Fitting a minibinder to a bacterial HTH-type transcriptional regulator

This site poses a problem of grease and charge. The target's helices present aromatic and aliphatic side chains interspersed with acids and bases, and a 64-residue helical binder has to accommodate both. Every structure and binding outcome here is a computational prediction, not a measurement.

Target sequence: MMNQNEQHEADGVLNESREHFIQGMCTIAQFWGFPKAMGAVYGVVYLSDRPVGLNQLVELSGVTKGAVSTHVRALDRLGLVHKKIVVGDRRDFYTAETDFWKIVRNVLKEREKPEFDQALRTVGESRAMLKDMDGCEGECRERQAFCDERMKNMEEFFKMLDKLVATIVALDDLQQSTVGKVMGLFKGSID

Starting binder: MFKMRATFITAFAIKYSNGNEEIIEKALKFYSLAMNHGFDLDDPEIREEMIRLIQELLDFLRSQ

Structure prediction before any mutation:
């Protein structure tokens, strides 16, 4: 059993390690286009050994209560945290998702795909407007052709990206199913 | 947004490469181009190379 001075020093190192990890989560969140406070909230939940309530999240993250409530709901929608019901307690509690591949897949499906689909629709609509133009001659036609070529290049590239992402998601869904898990074991057992 | 998408593509292509070094190299090349140049659609050489890499990864994954 450690004496009280050794316990105090150990607690200090643990807290410093926790704060360092949370700073890393903030940096990663910013890199990926999320608010840094959202990264801090996730980091607190991830390092908690039991379900975490909103008041604890505010205290441990240093983020305001309103912001914590907003970020934790976004994290839950994205599948990075999960709401947990504690019998006899009306407060909301949260636990962290720890399956990294599941997190990556959920963020792709819930955030990236809808935003990307909307952007792709916008490009297609813009090209359609150019094709419906009447009375475009001379310099107008030259500008129309330039814009259409730029929009076409963007549309073709993003459609190819979308096909690749859709294929990845479908393959990952298959591998996560019961059939996919069995097939994965079979492939791993044959040399 | 595009950085995250490029990261996801690369991570999953490597995950499902089944140790195919050629596919891993192509996924890493795609990632390098995306991070260094973004999706620079004005440079035809970079655009064409990224499209080629995407098509090759797509073909491999569909053959799985």
């Amino acid at each position: 059993m450690m004496n009280q001075n050794e316990q105090h020093e150990a607690d200090g190192v643990l807290n410093e390690s926790r704060e360092h990890f949370i700073q890393g989560m903030c940096t990663i969140a910013q890199f990926w286009g999320f608010p840094k406070a959202m990264g801090a909230v996730y980091g607190v939940v991830y390092l908690s050994d039991r379900p975490v309530g909103l008041n604890q999240l505010v205290e441990l993250s240093g983020v305001t209560k309103g912001a914590v409530s907003t970020h934790v709901r976004a994290l839950d929608r994205l599948g990075l945290v999960h709401k947990k019901i504690v019998v006899g307690d009306r407060r909301d509690f949260y636990t962290a998702e720890t399956d990294f591949w599941k997190i990556v897949r959920n963020v792709l499906k819930e955030r990236e795909k809808p935003e990307f689909d909307q952007a792709l629709r916008t490009v297609g609509e813009s090209r359609a407007m150019l094709k419906d133009m009447d009375g475009c001659e001379g310099e107008c036609r030259e500008r129309q052709a330039f814009c259409d070529e730029r929009m076409k290049n963007m549309e073709e590239f993003f459609k190819m990206l979308d096909k690749l992402v859709a294929t990845i998601v479908a393959l990952d869904d298959l591998q996560q199913s019961t059939v996919g898990k069995v097939m994965g074991l079979f492939k791993g057992s044959i040399d | 947004m595009f950085k995250m998408r490029a990261t996801f593509i690369t991570a999953f292509a490597i995950k499902y490469s089944n140790g195919n070094e050629e596919i891993i190299e192509k996924a890493l090349k795609f990632y390098s181009l995306a991070m260094n140049h973004g999706f620079d659609l004005d440079d035809p050489e970079i655009r064409e190379e990224m499209i080629r890499l995407i098509q090759e990864l797509l073909d491999f994954l569909r053959s799985q």

Each design is made from the current lead and compared with it. Mutations are always in the binder, and the residues they contact belong to the target.

1. Does leucine 41 to valine push affinity up or down? Result: Neither, the prediction suggests. This loop leucine rests on Met154 and Phe157, while the shorter valine reaches only Phe157, so the methionine contact seems dispensable. The starting binder remains the lead.

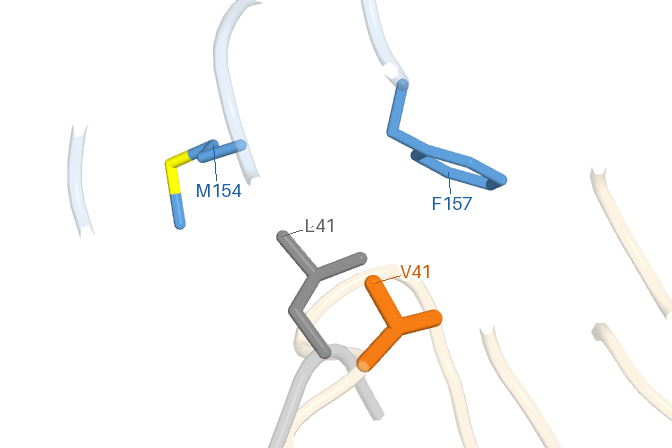
Leucine 41 to valine near Met154 and Phe157, with the old side chain gray, the new one orange and target residues blue. These views use one predicted model apiece and draw its polar contacts as dashes; the description keeps to bonds found in a majority of the models.

2. Is phenylalanine 12 to aspartate better, worse or a tie? Result: Predicted worse. In helix 1, the ring lies against Trp101, Val104, Ile168 and Asp172. The mutant cannot be placed reliably, plausibly because it trades nonpolar packing for a negative charge beside Asp172.

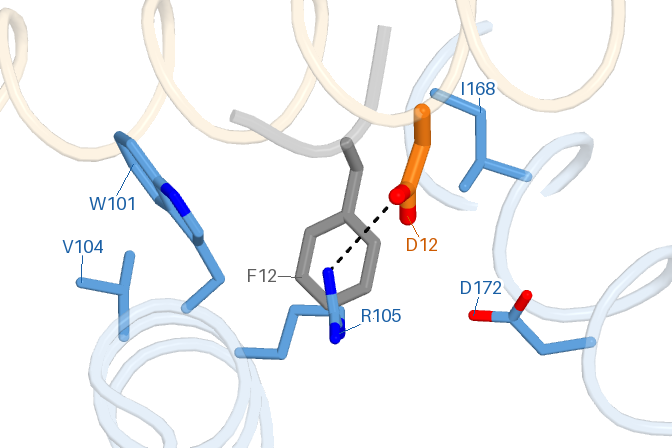
Phenylalanine 12 to aspartate, with target Trp101, Val104, Ile168 and Asp172.

3. Would leucine 41 to lysine, with isoleucine 51 to tryptophan, improve the binder? Result: Probably not; it looks worse, and no dependable complex emerges. Lysine brings charge to the greasy Met154 and Phe157 patch, while tryptophan adds bulk where helix 3 only grazes Phe157. Either could be responsible.

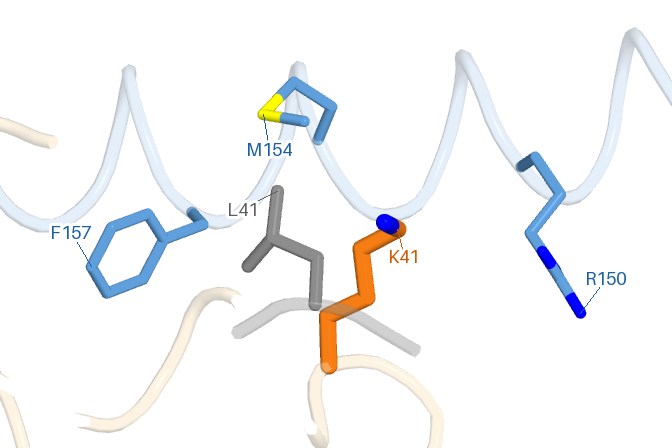
Leucine 41 to lysine, with target Arg150, Met154 and Phe157.

4. What happens with methionine 4 to glutamine and tyrosine 16 to alanine? Result: Predicted binding decreases, and the binder's placement becomes uncertain. Glutamine is more polar than the methionine that meets Trp32, Phe34, Val107 and Glu112. Further along helix 1, alanine cannot replace tyrosine's packing on Leu171 and Gln175 or its hydrogen bond to Asp172.

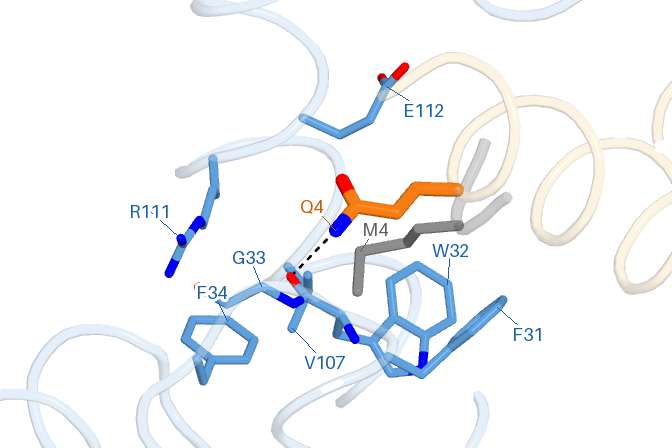
Methionine 4 to glutamine, with target Trp32, Phe34, Val107 and Glu112.

5. Does methionine 4 to phenylalanine, with isoleucine 54 to methionine, cost any binding? Result: No, it gains in the prediction and becomes the current lead. The ring gives up Phe34 but adds Val104 and Leu108, perhaps filling this hydrophobic patch better. In helix 3, methionine keeps isoleucine's partners: Phe157, Met160, Leu161 and Leu164. The credit cannot be divided.

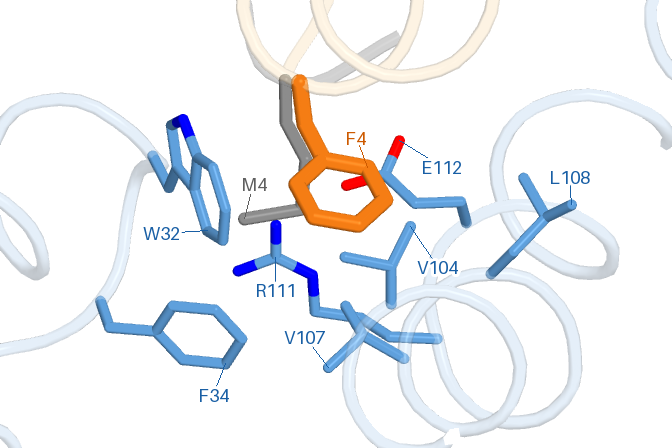
Methionine 4 to phenylalanine, with target Trp32, Val104, Val107 and Leu108.

6. Does isoleucine 51 to aspartate make the binder stick better? Result: Yes, predicted binding improves, giving a new lead. Isoleucine packs against Phe157 in the previous lead, whereas aspartate hardly reaches it. Elsewhere, binder Arg5 gains a hydrogen bond to the Leu161 backbone. The local contacts do not explain the improvement.

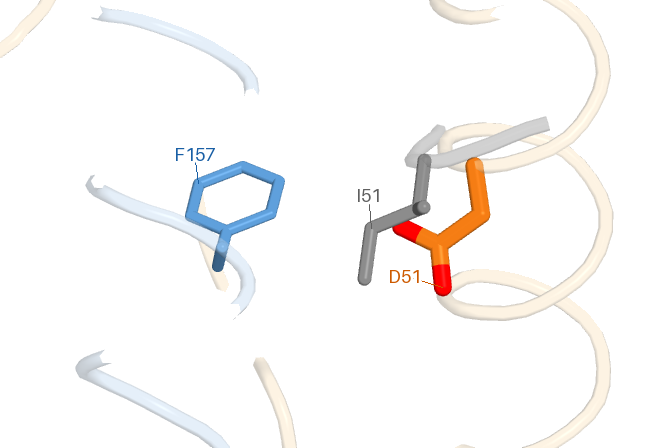
Isoleucine 51 to aspartate, beside target Phe157.

7. Which way does affinity move with arginine 5 to lysine and glutamine 55 to aspartate? Result: Sharply down in the prediction, with no trustworthy complex. The helix 1 arginine pairs with Glu112 and lies against Phe116, Leu161 and Val165; lysine keeps the charge but changes the shape. In helix 3, aspartate replaces a neutral side chain resting on Met160.

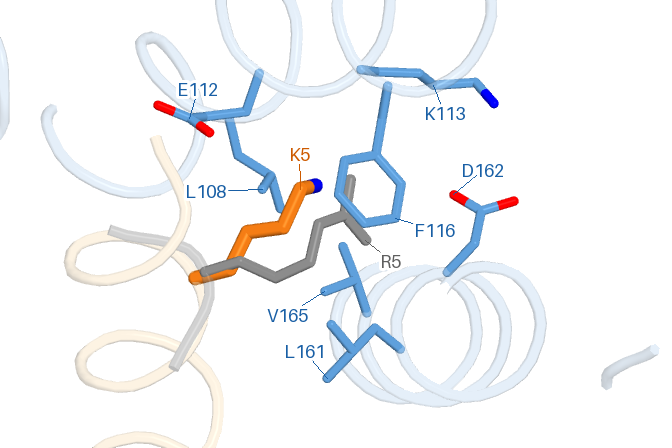
Arginine 5 to lysine, with target Glu112, Phe116, Leu161 and Val165.

8. Better, worse or a tie: arginine 5 to lysine with aspartate 42 to glycine? Result: Predicted far worse, again without a reliable placement. Glycine cannot make the loop aspartate's salt bridge to Arg150. The lysine shared with the previous design is a suspect, though it is never tested alone.

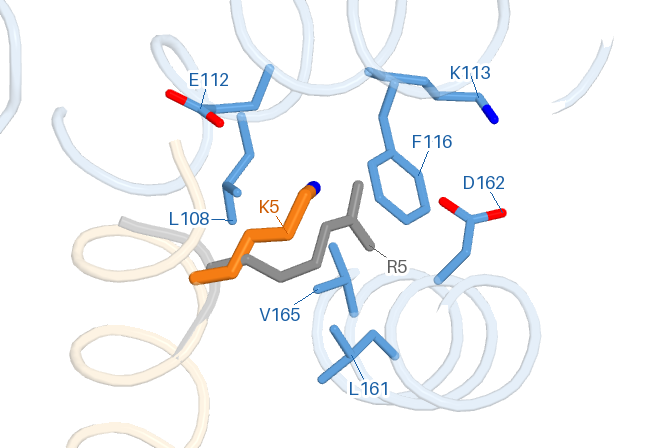
Arginine 5 to lysine, with target Leu108, Glu112, Phe116 and Leu161.

9. Would phenylalanine 8 to methionine, with phenylalanine 30 to tyrosine, make the binder better? Result: Probably not; it looks far worse, and the binding mode is unresolved. Binder Phe8, in helix 1, sits among Val104, Arg105, Leu108, Val165 and Ile168, where a flexible chain may substitute poorly for a ring. Binder Phe30, in helix 2, only brushes Leu161, but its mutation could matter too.

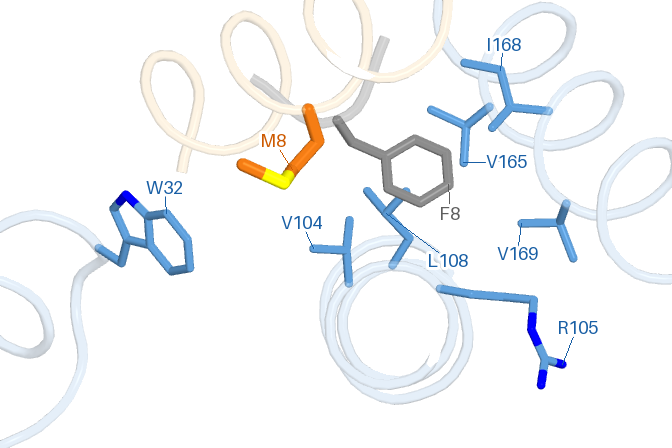
Phenylalanine 8 to methionine, with target Val104, Leu108, Val165 and Ile168.

10. What happens to binding with methionine 50 to arginine? Result: It is predicted to decrease. Both side chains reach from helix 3 to Phe157, but a charged one may suit that nonpolar surface less well. Binder Arg5 and Arg47 also lose hydrogen bonds to the target's backbone.

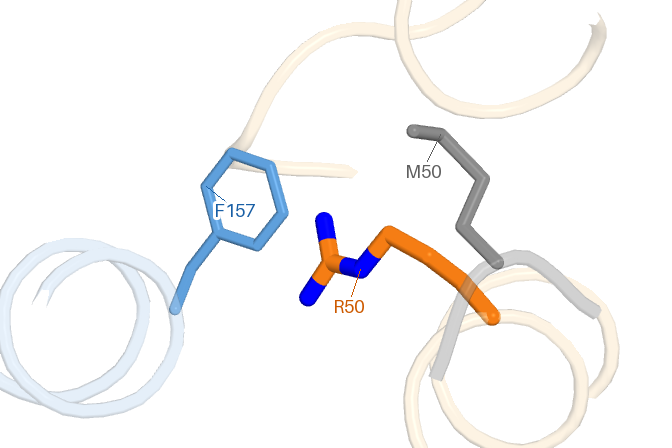
Methionine 50 to arginine, beside target Phe157.

11. Does arginine 5 to leucine, with phenylalanine 8 to tyrosine, cost anything? Result: No, computed binding improves, and this becomes the current lead. Leucine keeps only Phe116, giving up the Glu112 salt bridge and the backbone hydrogen bond, so neither appears essential. Tyrosine retains ring packing on Val104, Leu108 and Ile168. Binder Lys15 also loses its salt bridge to Asp172, leaving the gain unexplained by contacts.

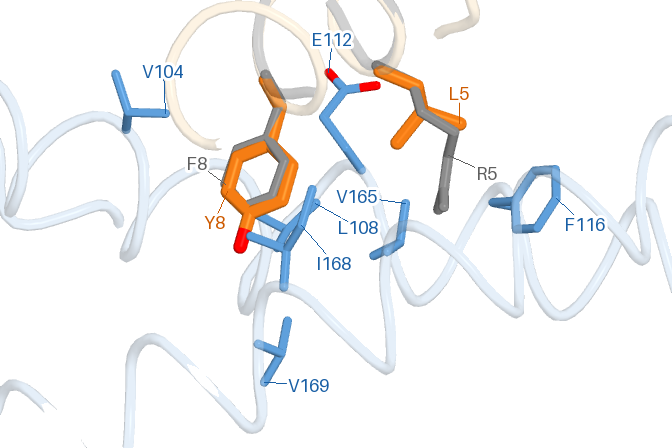
Phenylalanine 8 to tyrosine and arginine 5 to leucine, with target Val104, Leu108, Phe116 and Ile168.

12. Does aspartate 51 to proline, with leucine 58 to isoleucine, tighten binding? Result: Yes, according to the prediction, and both mutations carry forward. Proline skims Met160 instead of Phe157, while isoleucine keeps Lys163 and Leu164 but loses Thr167. Binder Leu57 gains Leu164 and binder Leu61 gains Leu171, so helix 3 may settle more favorably.

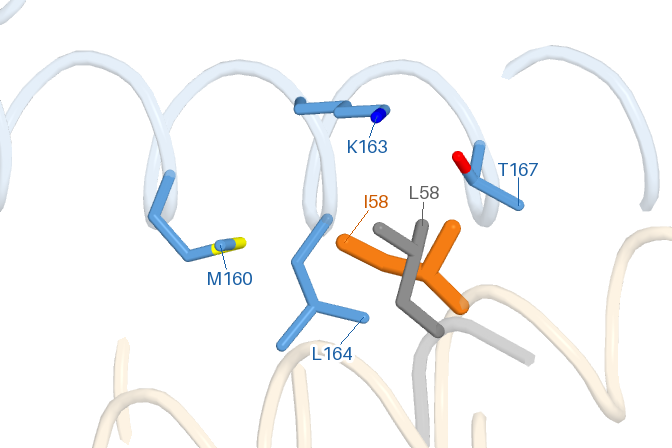
Leucine 58 to isoleucine, with target Met160, Lys163, Leu164 and Thr167.

13. Does phenylalanine 4 to methionine, with phenylalanine 39 to aspartate, move affinity up or down? Result: Down, as modelled. Methionine holds only Trp32, losing Val104, Val107, Leu108 and Glu112. The loop aspartate makes no lasting contact where phenylalanine covers Phe157 and Leu161. Both losses of nonpolar packing may contribute.

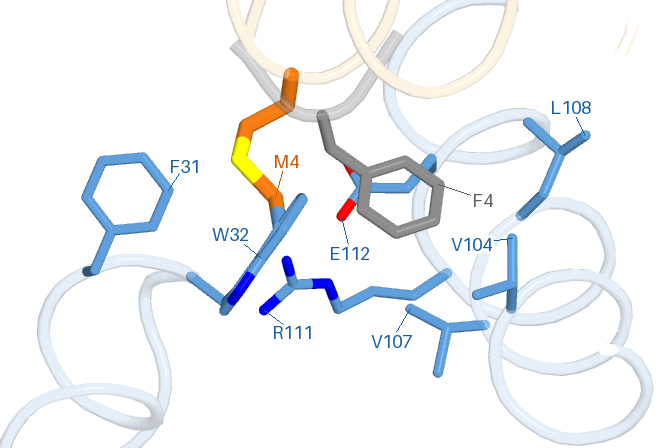
Phenylalanine 4 to methionine, with target Trp32, Val104, Val107 and Leu108.

14. How does tyrosine 8 to phenylalanine, with methionine 54 to isoleucine, rate: better, worse or a tie? Result: Predicted far worse. Both mutations restore starting residues, and each keeps the same packing partners, so contacts do not explain the drop. The hydroxyl or methionine's flexibility may matter to the detailed fit.

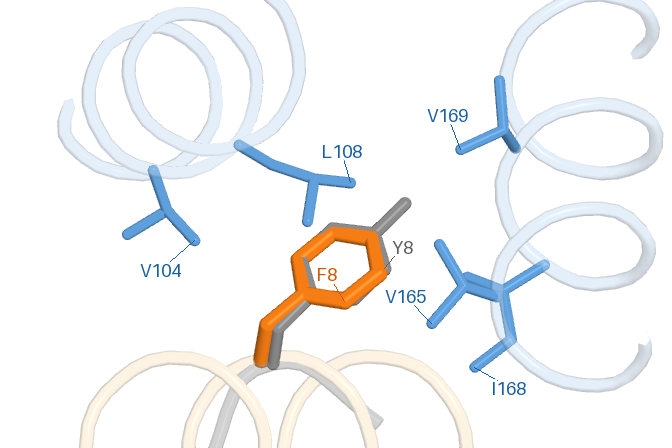
Tyrosine 8 to phenylalanine, with target Val104, Leu108 and Ile168.

15. Would phenylalanine 4 to histidine, with leucine 61 to aspartate, help? Result: Probably not; it looks far worse. Histidine hydrogen-bonds to Glu112 and the Phe31 backbone but loses Val104, Val107 and Leu108. Late in helix 3, aspartate stays against Leu171 and swaps Ile168 for Thr167. The new polar bonds apparently cannot offset the combined losses.

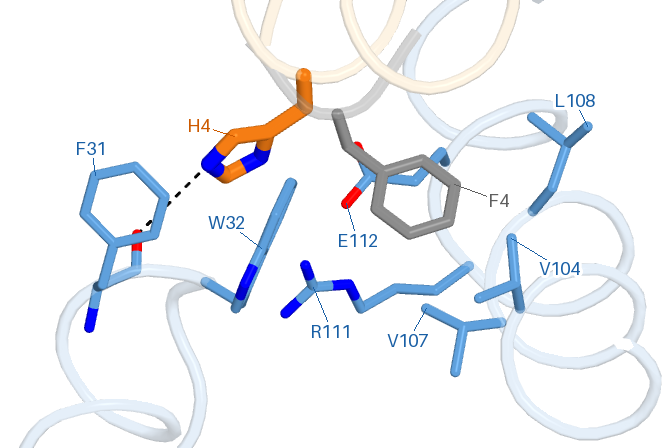
Phenylalanine 4 to histidine, with target Phe31, Trp32, Leu108 and Glu112.

16. What follows from tyrosine 16 to lysine and glutamine 55 to glutamate? Result: Predicted binding falls steeply. Lysine might seem a natural partner for Asp172, yet it only grazes Gln175, losing tyrosine's packing and hydrogen bond. Glutamate rests on Met160, which glutamine scarcely reaches in the current lead. The tyrosine's loss is the likelier cause, though it is not isolated.

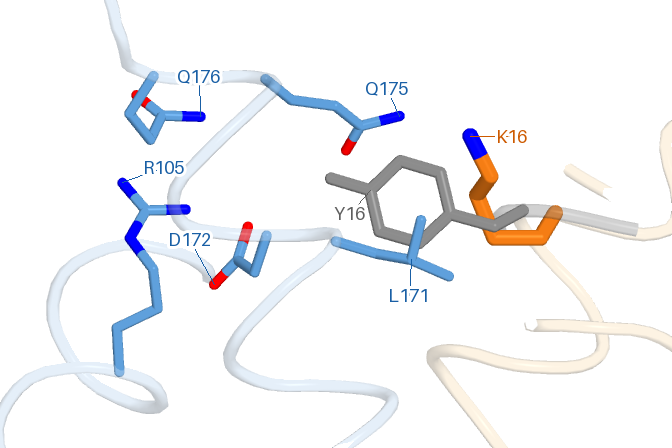
Tyrosine 16 to lysine, with target Leu171, Asp172 and Gln175.

17. Does phenylalanine 4 to valine, with isoleucine 9 to lysine, cost any binding? Result: Yes, a great deal in the prediction, and no credible complex emerges. Valine is probably too short to span the patch from Trp32 to Leu108. Lysine brings charge where the helix 1 isoleucine meets Leu164, Val165 and Ile168.

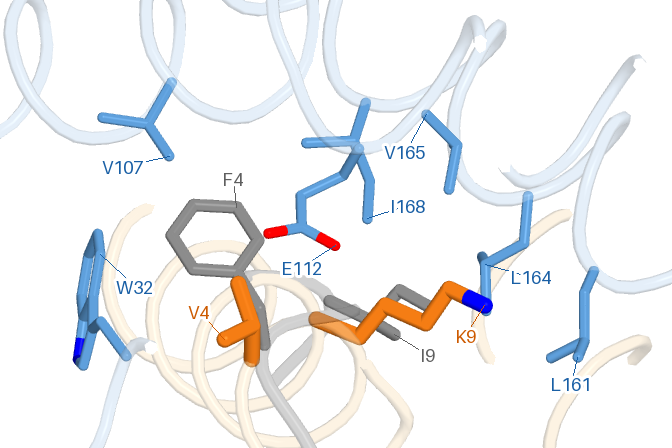
Phenylalanine 4 to valine and isoleucine 9 to lysine, with target Trp32, Val107, Leu164, Val165 and Ile168.

Design 12 is the best overall, with a confidently modelled interface and far better predicted binding than the start. It carries Phe4, Leu5, Tyr8, Pro51, Met54 and Ile58.

Final binder: MFKFLATYITAFAIKYSNGNEEIIEKALKFYSLAMNHGFDLDDPEIREEMPRLMQELIDFLRSQ

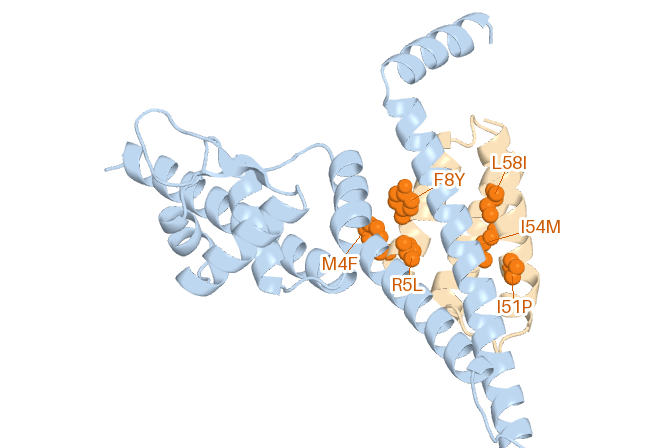
The final complex, with the target pale blue, the binder pale orange and side chains that differ from the start as orange spheres.

The predictions favor an aromatic face on binder helix 1: Phe4 against target Trp32, Val107 and Leu108; Tyr8 against Val104 and Ile168; Phe12 against Trp101; and Tyr16 hydrogen-bonded to Asp172. Beside them, binder Leu5 and Ile9 supply aliphatic packing. The target surface from Phe157 to Leu171 appears to want nonpolar partners, provided by binder Phe39, Met50, Met54, Ile58 and Leu61. Binder position 41 tolerates valine, and position 51 needs no large hydrophobe.

Most mutations come in pairs, so individual preferences remain inferences. Overall, the predictions argue against shrinking the aromatic side chains, putting charges on the nonpolar face, using lysine at binder position 5, or trading hydrophobic packing for extra hydrogen bonds.